An arginine on a helix of the target sits at the centre of the binding site, where the starting nanobody (VHH) surrounds it with nonpolar and aromatic side chains and pairs it with a glutamate. The target is the Toprim domain of recombination protein RecR from Cutibacterium acnes. All structures here are predicted, and every binding outcome is computed from them rather than measured.

Target sequence: SMICVVEESKDVIAVERTRQFRGLYHVLGGAISPLDGKGPADLHIRELCQRLADETVTEVILATNPNLEGEATATYLSRLIAPMGVTVSRLASGLP

Starting binder sequence: EVQLVESGGGVVQPGGSLRLSCAASGSFDRIYLMYWYRQAAGIERELIATILDDGTTIYVDSVKGRFTISRDNSENTMYLQMNSLRAEDTGLYYCAALINRGGRLVEYWGQGTLVTVSS

Predicted starting complex, target first:
């Protein structure tokens, strides 16, 4: 199965409108913002790792926003989950 | 500036153990993620283990049960305990980290430490 990772619940609708993805969603609850002091522990990242370990997931699509914080979050997640044997990709830009 | 320095590499017999260290020094706010890469001759480097700042660890299948990654946040140091070493584990081991430096998330790499497993 596939999981699409988004920052906020409202982003699910935006991804659905692109028709680029069919599958499950994981909502992080924000983005990494070192300037604002928001780090990985403030997000639902541990829960994502548990889902990837407990579920039969073959692909993770990183759909955080195309800005500094969203790209930082995507980089962090890609490095974190690389050893788990899933295919990691970045959703093409342009959430409306 | 920020430096990652690996140590602990060397020559060991099959079935043996080594403990690698990676110490971060310099001016930075926080280390978010630390991880190890392995590169065998002629092959692209492979991310083999990662550890979060809360101690959560993730490993590739080929090292699970043999390697243990850990970190000491007070010393900004990561370790890789390598047990039951095999010839296939021979390679250059790099530490890397994602570090908050001045409000930006930046990736840093060490110079690598060589591990040779030979009989």
């Amino acid at each position: 199965s596939m999981i699409c990772v988004v920052e906020e619940s409202k982003d699910v609708i935006a991804v659905e409108r692109t028709r680029q993805f069919r599958g499950l969603y994981h909502v992080l609850g924000g983005a990494i913002s070192p300037l604002d002091g928001k780090g990985p522990a403030d997000l639902h990242i541990r829960e994502l790792c548990q889902r990837l370990a407990d579920e039969t997931v073959t692909e993770v699509i990183l759909a955080t926003n195309p800005n500094l914080e969203g790209e930082a979050t995507a980089t962090y997640l890609s490095r974190l989950i690389a050893p788990m044997g899933v295919t990691v990709s970045r959703l093409a830009s342009g959430l409306p | 500036e920020v430096q990652l320095v690996e140590s602990g590499g060397g020559v060991v017999q099959p079935g043996g153990s080594l403990r690698l260290s990676c110490a971060a020094s310099g001016s930075f706010d926080r280390i978010y993620l630390m991880y190890w890469y392995r590169q065998a001759a002629g092959i692209e480097r492979e991310l083999i283990a990662t550890i979060l700042d809360d101690g959560t660890t993730i490993y590739v299948d080929s090292v699970k049960g043999r390697f243990t990654i850990s970190r000491d946040n007070s010393e900004n140091t990561m370790y890789l305990q390598m047990n039951s070493l095999r010839a296939e584990d021979t390679g250059l081991y790099y530490c890397a980290a994602l570090i908050n430096r001045g409000g930006r998330l930046v990736e840093y790499w060490g110079q690598g430490t060589l591990v040779t497993v030979s009989s």

Each trial makes one swap in the parent sequence, meaning the best binder so far. Residues are numbered sequentially along each chain, without an antibody numbering scheme.

## Trial 1: L98I

In the L98I variant, the binder's predicted hold on the target is stronger. Both side chains at this CDR3 position rest against target T75, Y76 and R79. Elsewhere, binder T50 gains a hydrogen bond to the backbone of target R79, and binder L105 meets target P34. Isoleucine branches closer to the backbone, which may seat the binder better. L98I is carried forward.

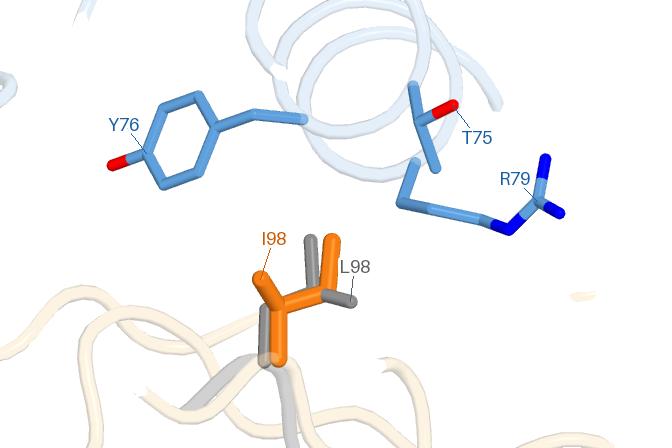
L98I is shown with the old side chain in gray, the new one in orange and target T75, Y76 and R79 in blue. These views use one predicted model apiece and draw its polar contacts as dashes; the description keeps to bonds found in a majority of the models.

## Trial 2: G103W

With G103W in place, predicted binding falls sharply. The CDR3 glycine only grazes target P34 and L35, and the variant has no reliable bound arrangement. The loop may lack room for tryptophan or need glycine's backbone freedom.

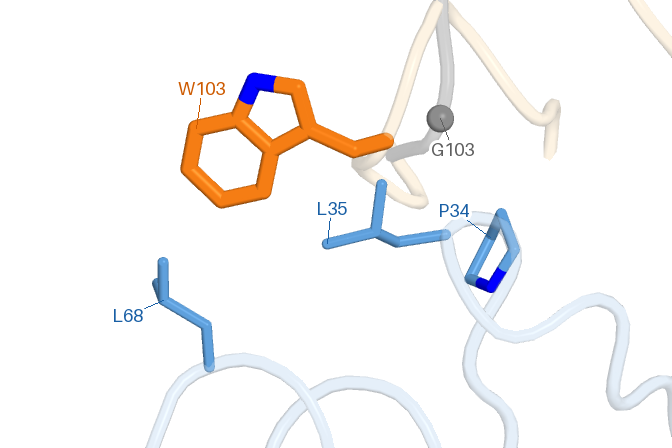
G103W is shown with target P34, L35 and L68.

## Trial 3: L33M

The change is L33M, and the modelled hold on the target is looser. Methionine keeps this CDR1 position against target Y76, R79 and L80. However, binder T50 loses its contacts with target R79 and L80, and binder T56 loses a hydrogen bond to target R46. The longer side chain may displace neighbouring CDR2.

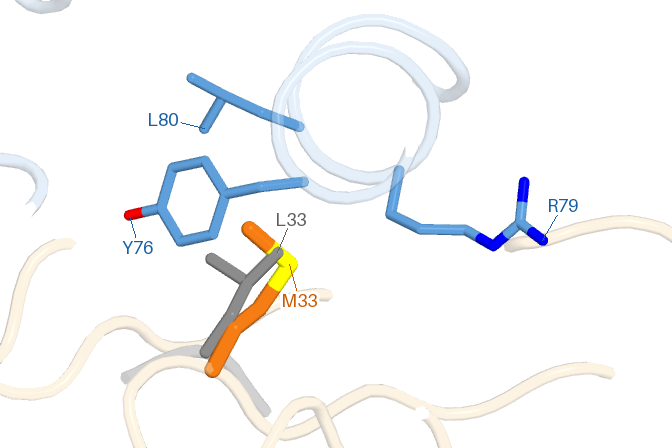
L33M is shown with target Y76, R79 and L80.

## Trial 4: Y32W

According to the prediction, the Y32W variant binds worse than the parent sequence. The larger CDR1 ring retains target P40 and Y76 and adds G39, while binder T50 gains contact with target P83. The hydrogen bonds from binder T50 and T56 disappear, which may outweigh the added packing.

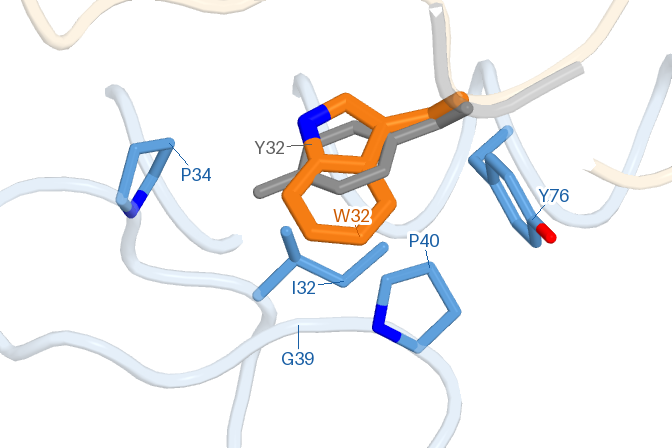
Y32W is shown with target I32, P34, G39, P40 and Y76.

## Trial 5: L33D

In the L33D variant, the predicted hold is far weaker. Leucine lies against target Y76, R79 and L80, whereas the aspartate variant cannot be placed with confidence. Burying a charge in this largely nonpolar patch is probably costly, even beside an arginine.

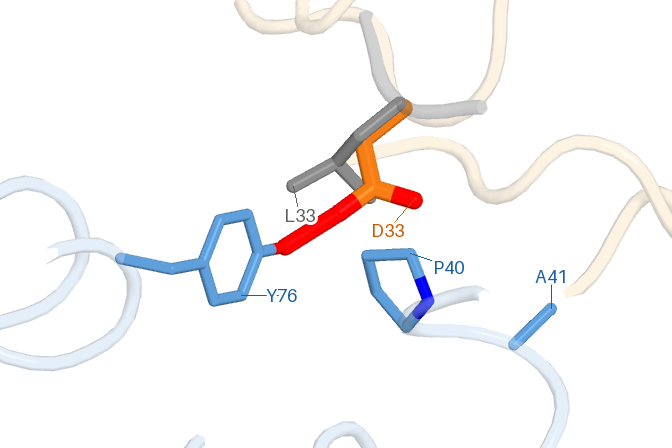
L33D is shown with target P40, A41 and Y76, with the old binder laid onto the new pose.

## Trial 6: D54Q

With D54Q in place, computed binding falls slightly. The CDR2 aspartate forms a salt bridge with target R46, while neutral glutamine only brushes target A41. Binder T56 also loses its hydrogen bond to R46. New packing by binder Y32 on target G39 and binder E107 on target R79 may soften these losses.

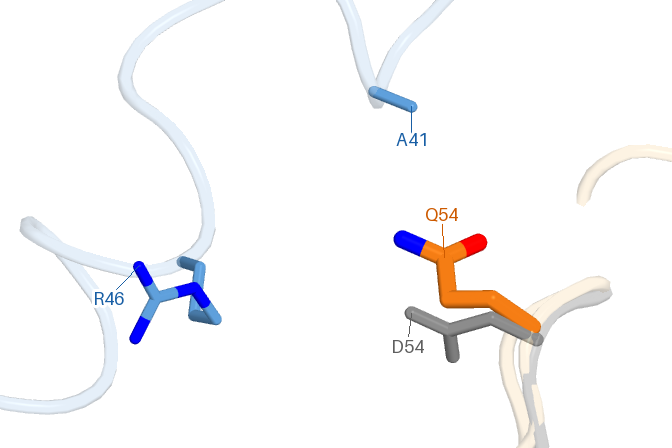
D54Q is shown with target A41 and R46.

## Trial 7: Y32D

The swap is Y32D, and the expected hold is much looser. Tyrosine covers target P40 and Y76, but with aspartate no dependable complex emerges. A short, charged side chain is probably a poor partner for those rings.

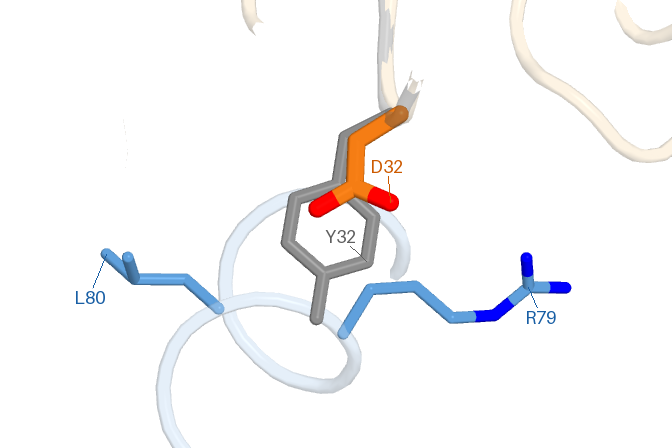
Y32D is shown with target R79 and L80, with the old binder laid onto the new pose.

## Trial 8: E107W

The E107W variant is predicted to bind far worse than the parent sequence. The swap removes the CDR3 salt bridge to target R79 and leaves the binder's placement uncertain. Lost charge, added bulk or both could be responsible.

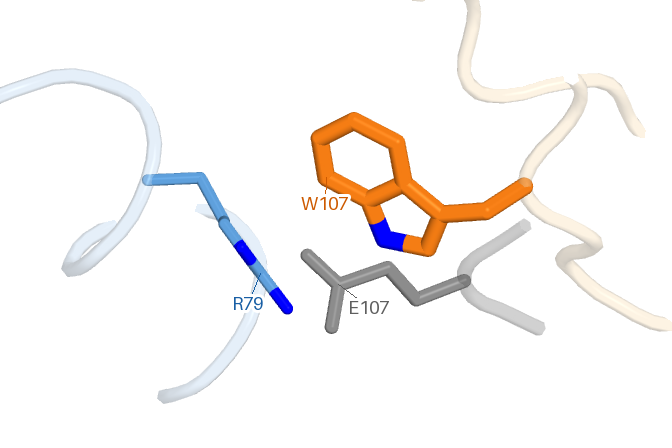
E107W is shown with target R79.

## Trial 9: Y32L

In the Y32L variant, the modelled hold is much weaker. Although leucine is nonpolar, it yields no convincing bound structure. Together with the other swaps here, this suggests that target P40 and Y76 suit a flat aromatic ring of about tyrosine's size.

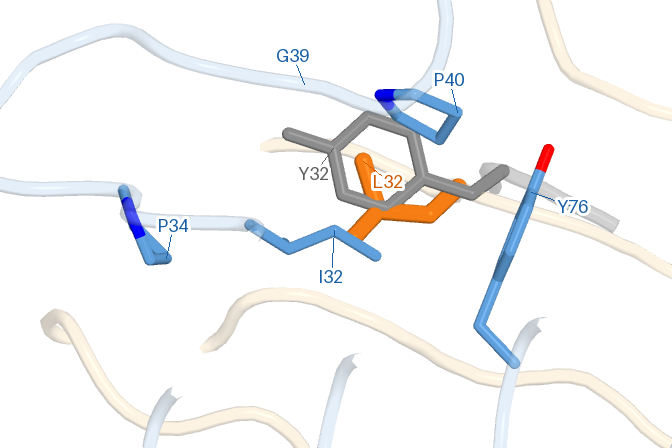
Y32L is shown with target I32, P34, G39, P40 and Y76.

## Trial 10: T56Y

With T56Y in place, predicted binding rises. This CDR2 position trades a hydrogen bond to target R46 for packing against R46 and C49. Binder Y32 also reaches target I32 and P34, and the hydrogen bond from binder T50 moves from the backbone of target R79 to that of L80. The gain may come from the ring, the wider adjustment or the removal of threonine. T56Y joins the parent sequence.

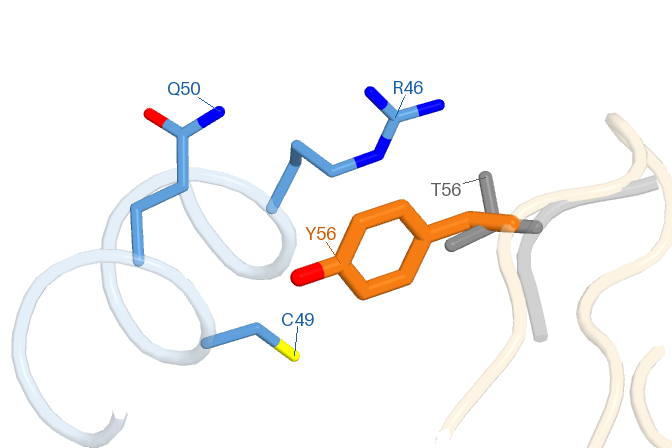
T56Y is shown with target R46, C49 and Q50.

## Trial 11: L33Y

The change is L33Y, and the computed hold is far looser. The variant has no trustworthy placement on the target. The space that leucine fills against target Y76, R79 and L80 is probably too tight for tyrosine.

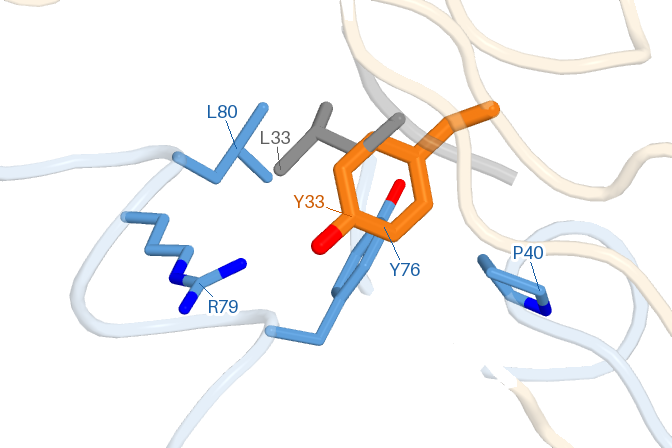
L33Y is shown with target P40, Y76, R79 and L80.

## Trial 12: Y59W

According to the prediction, the Y59W variant binds about as well as the parent sequence. Either ring at this CDR2 position merely skims target P83, suggesting a peripheral role. Packing by binder Y32 on target P34 and binder E107 on target R79 lapses without evident cost. The swap is not kept.

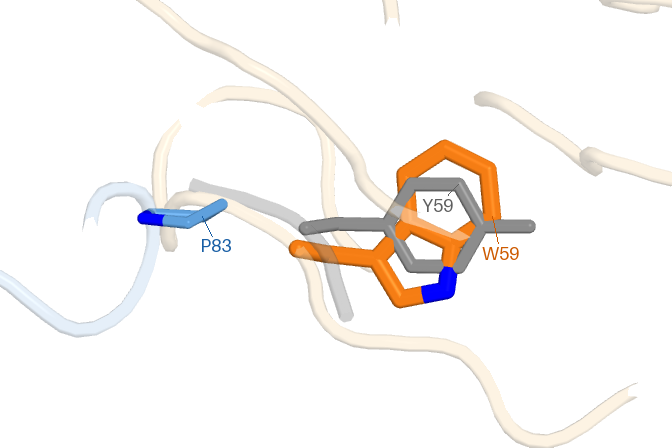
Y59W is shown with target P83.

## Trial 13: L52D

In the L52D variant, the predicted hold is stronger. This CDR2 position gives up packing against target L80 and takes over the salt bridge to target R46 from binder D54. Packing by binder Y32 on target I32 and binder E107 on target R79 is also lost. Position 52 may be a better place for an acid facing R46, though the contacts alone do not establish this. L52D is carried forward.

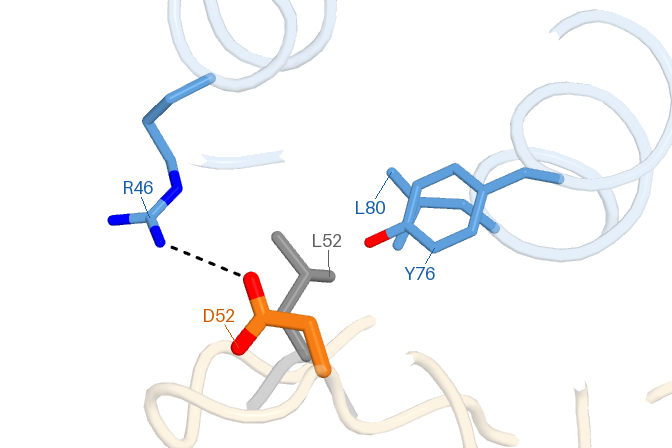
L52D is shown with target R46, Y76 and L80.

## Trial 14: T50S

With T50S in place, modelled binding stays about level. Serine preserves the CDR2 hydrogen bond to the backbone of target L80 but, lacking the methyl group, loses packing against L80 and P83. New polar links may compensate: binder Y37, D54 and R104 engage target R79, R46 and E69, respectively. The parent sequence keeps T50.

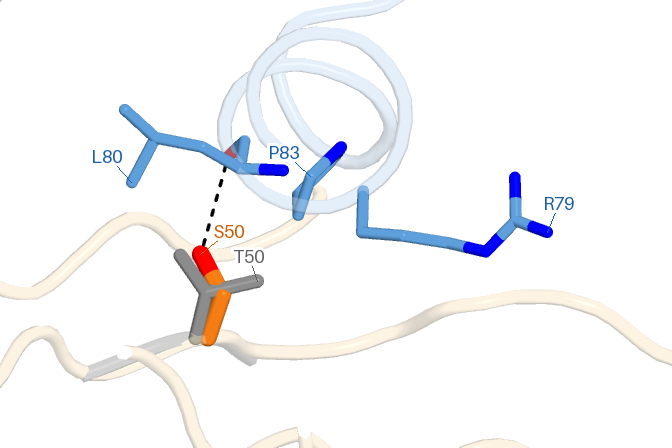
T50S is shown with target R79, L80 and P83.

## Trial 15: Y56T

The swap is Y56T, and the predicted hold is looser. Restoring threonine replaces packing against target R46 and C49 with a hydrogen bond to R46. The salt bridge to R46 shifts from binder D52 back to D54, and binder R104 meets target L68. Tyrosine is thus favored over threonine with either leucine or aspartate at binder position 52.

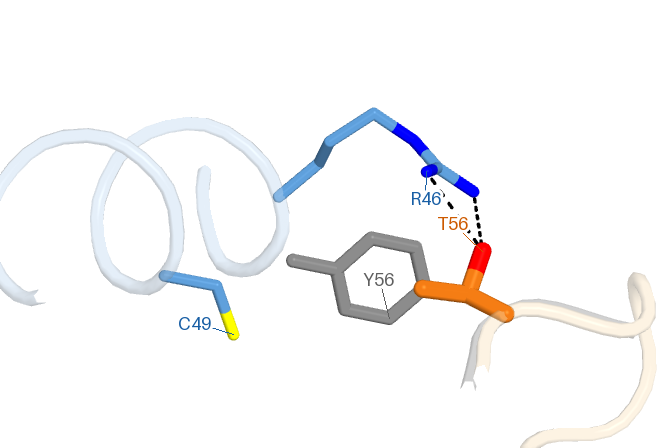
Y56T is shown with target R46 and C49.

## Trial 16: E107D

The E107D variant is predicted to bind worse than the parent sequence. Aspartate retains the salt bridge to target R79, and binder Y35 gains a hydrogen bond to the same arginine. These contacts do not explain the decline, although the shorter acid may pair with less favorable geometry.

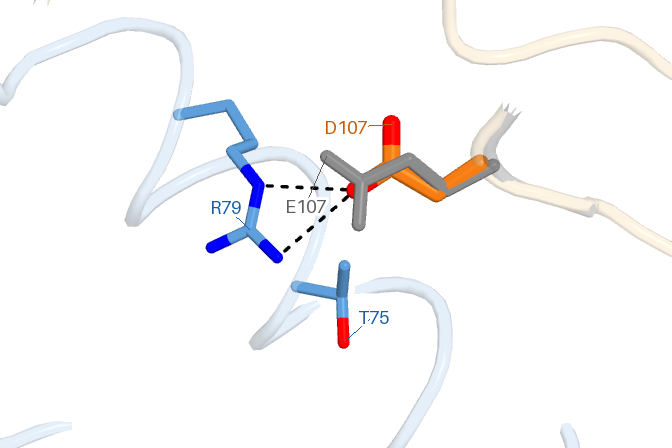
E107D is shown with target T75 and R79.

## Trial 17: Y56G

In the Y56G variant, the computed hold is essentially unchanged. Glycine gives up the packing against target R46 and C49 and makes no lasting contact. Binder T50 loses its hydrogen bond and D52 its salt bridge, while binder Y37 gains a hydrogen bond to target R79. The contacts do not account for the level result, which suggests that tyrosine's advantage over threonine partly reflects a penalty for threonine. Y56 stays in the parent sequence.

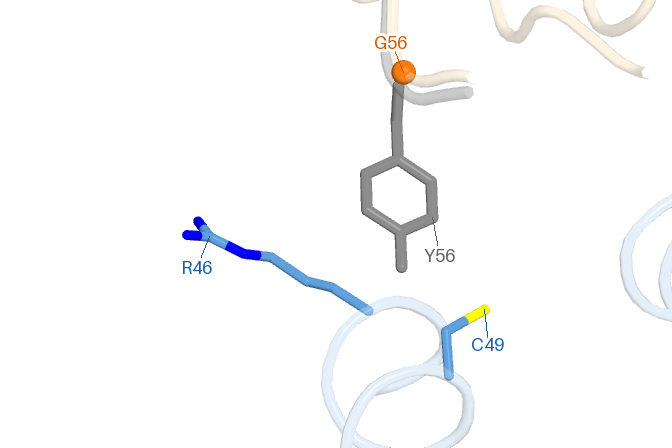
Y56G is shown with target R46 and C49.

## Trial 18: D54L

With D54L in place, predicted binding remains about level. In this parent sequence, D54 has only glancing contact with target A41 and R46, and leucine just brushes A41. Binder D52 loses its salt bridge to R46, again suggesting that this pairing is dispensable. The swap is not adopted.

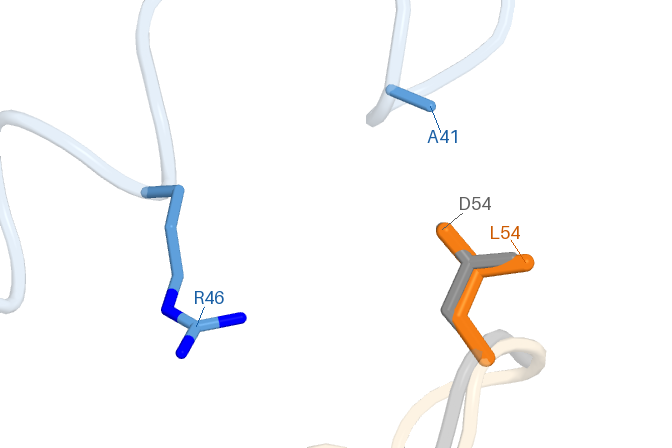
D54L is shown with target A41 and R46.

## Trial 19: L33S

The change is L33S, and the expected hold is far looser. No reliable complex is obtained. Small, polar serine probably leaves unfilled the space that leucine occupies against target Y76, R79 and L80.

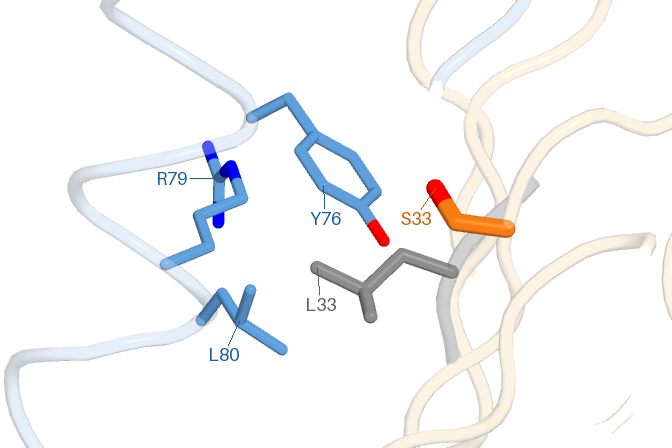
L33S is shown with target Y76, R79 and L80.

## Final design

The best design is L52D+T56Y+L98I. It is predicted to bind far better than the starting nanobody, and its interface is modelled with confidence.

Final binder sequence: EVQLVESGGGVVQPGGSLRLSCAASGSFDRIYLMYWYRQAAGIERELIATIDDDGYTIYVDSVKGRFTISRDNSENTMYLQMNSLRAEDTGLYYCAAIINRGGRLVEYWGQGTLVTVSS

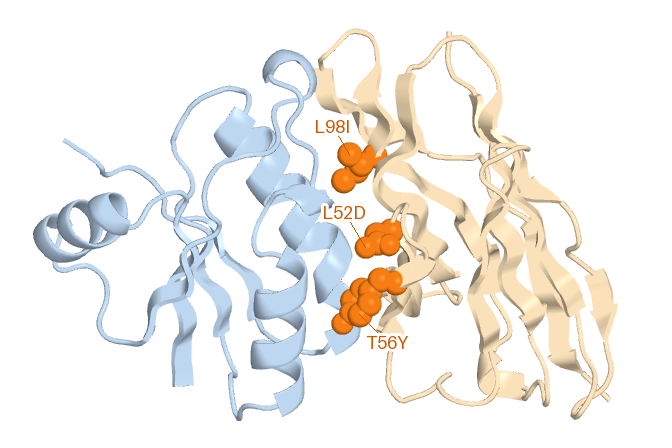
The final complex is shown with the target in pale blue, the binder in pale orange and the side chains changed by L52D+T56Y+L98I as orange spheres.

## What the target wants from a binder

The predictions favor closely fitted packing along the target helix that carries Y76, R79, L80 and P83. Binder position 33 does best with leucine: methionine is worse, and aspartate, serine and tyrosine are far worse. Position 32 favors tyrosine against target P40 and Y76, with tryptophan costing less than the nonaromatic replacements. Isoleucine is preferred to leucine at 98, and glutamate at 107 is the best tested partner for target R79. Binder Y35, L47, I58 and V60 also line this helix, but remain untested.

Near target R46, the predictions favor aspartate over leucine at binder position 52 and tyrosine over threonine at 56, although glycine there does about as well as tyrosine. CDR2 is comparatively tolerant, accepting serine at 50, tryptophan at 59 and, with D52 and Y56 present, leucine at 54. The swaps to avoid for predicted binding are those that alter the size or polarity of binder positions 32 and 33, shorten or remove the acid at 107, or put a bulky ring in place of G103.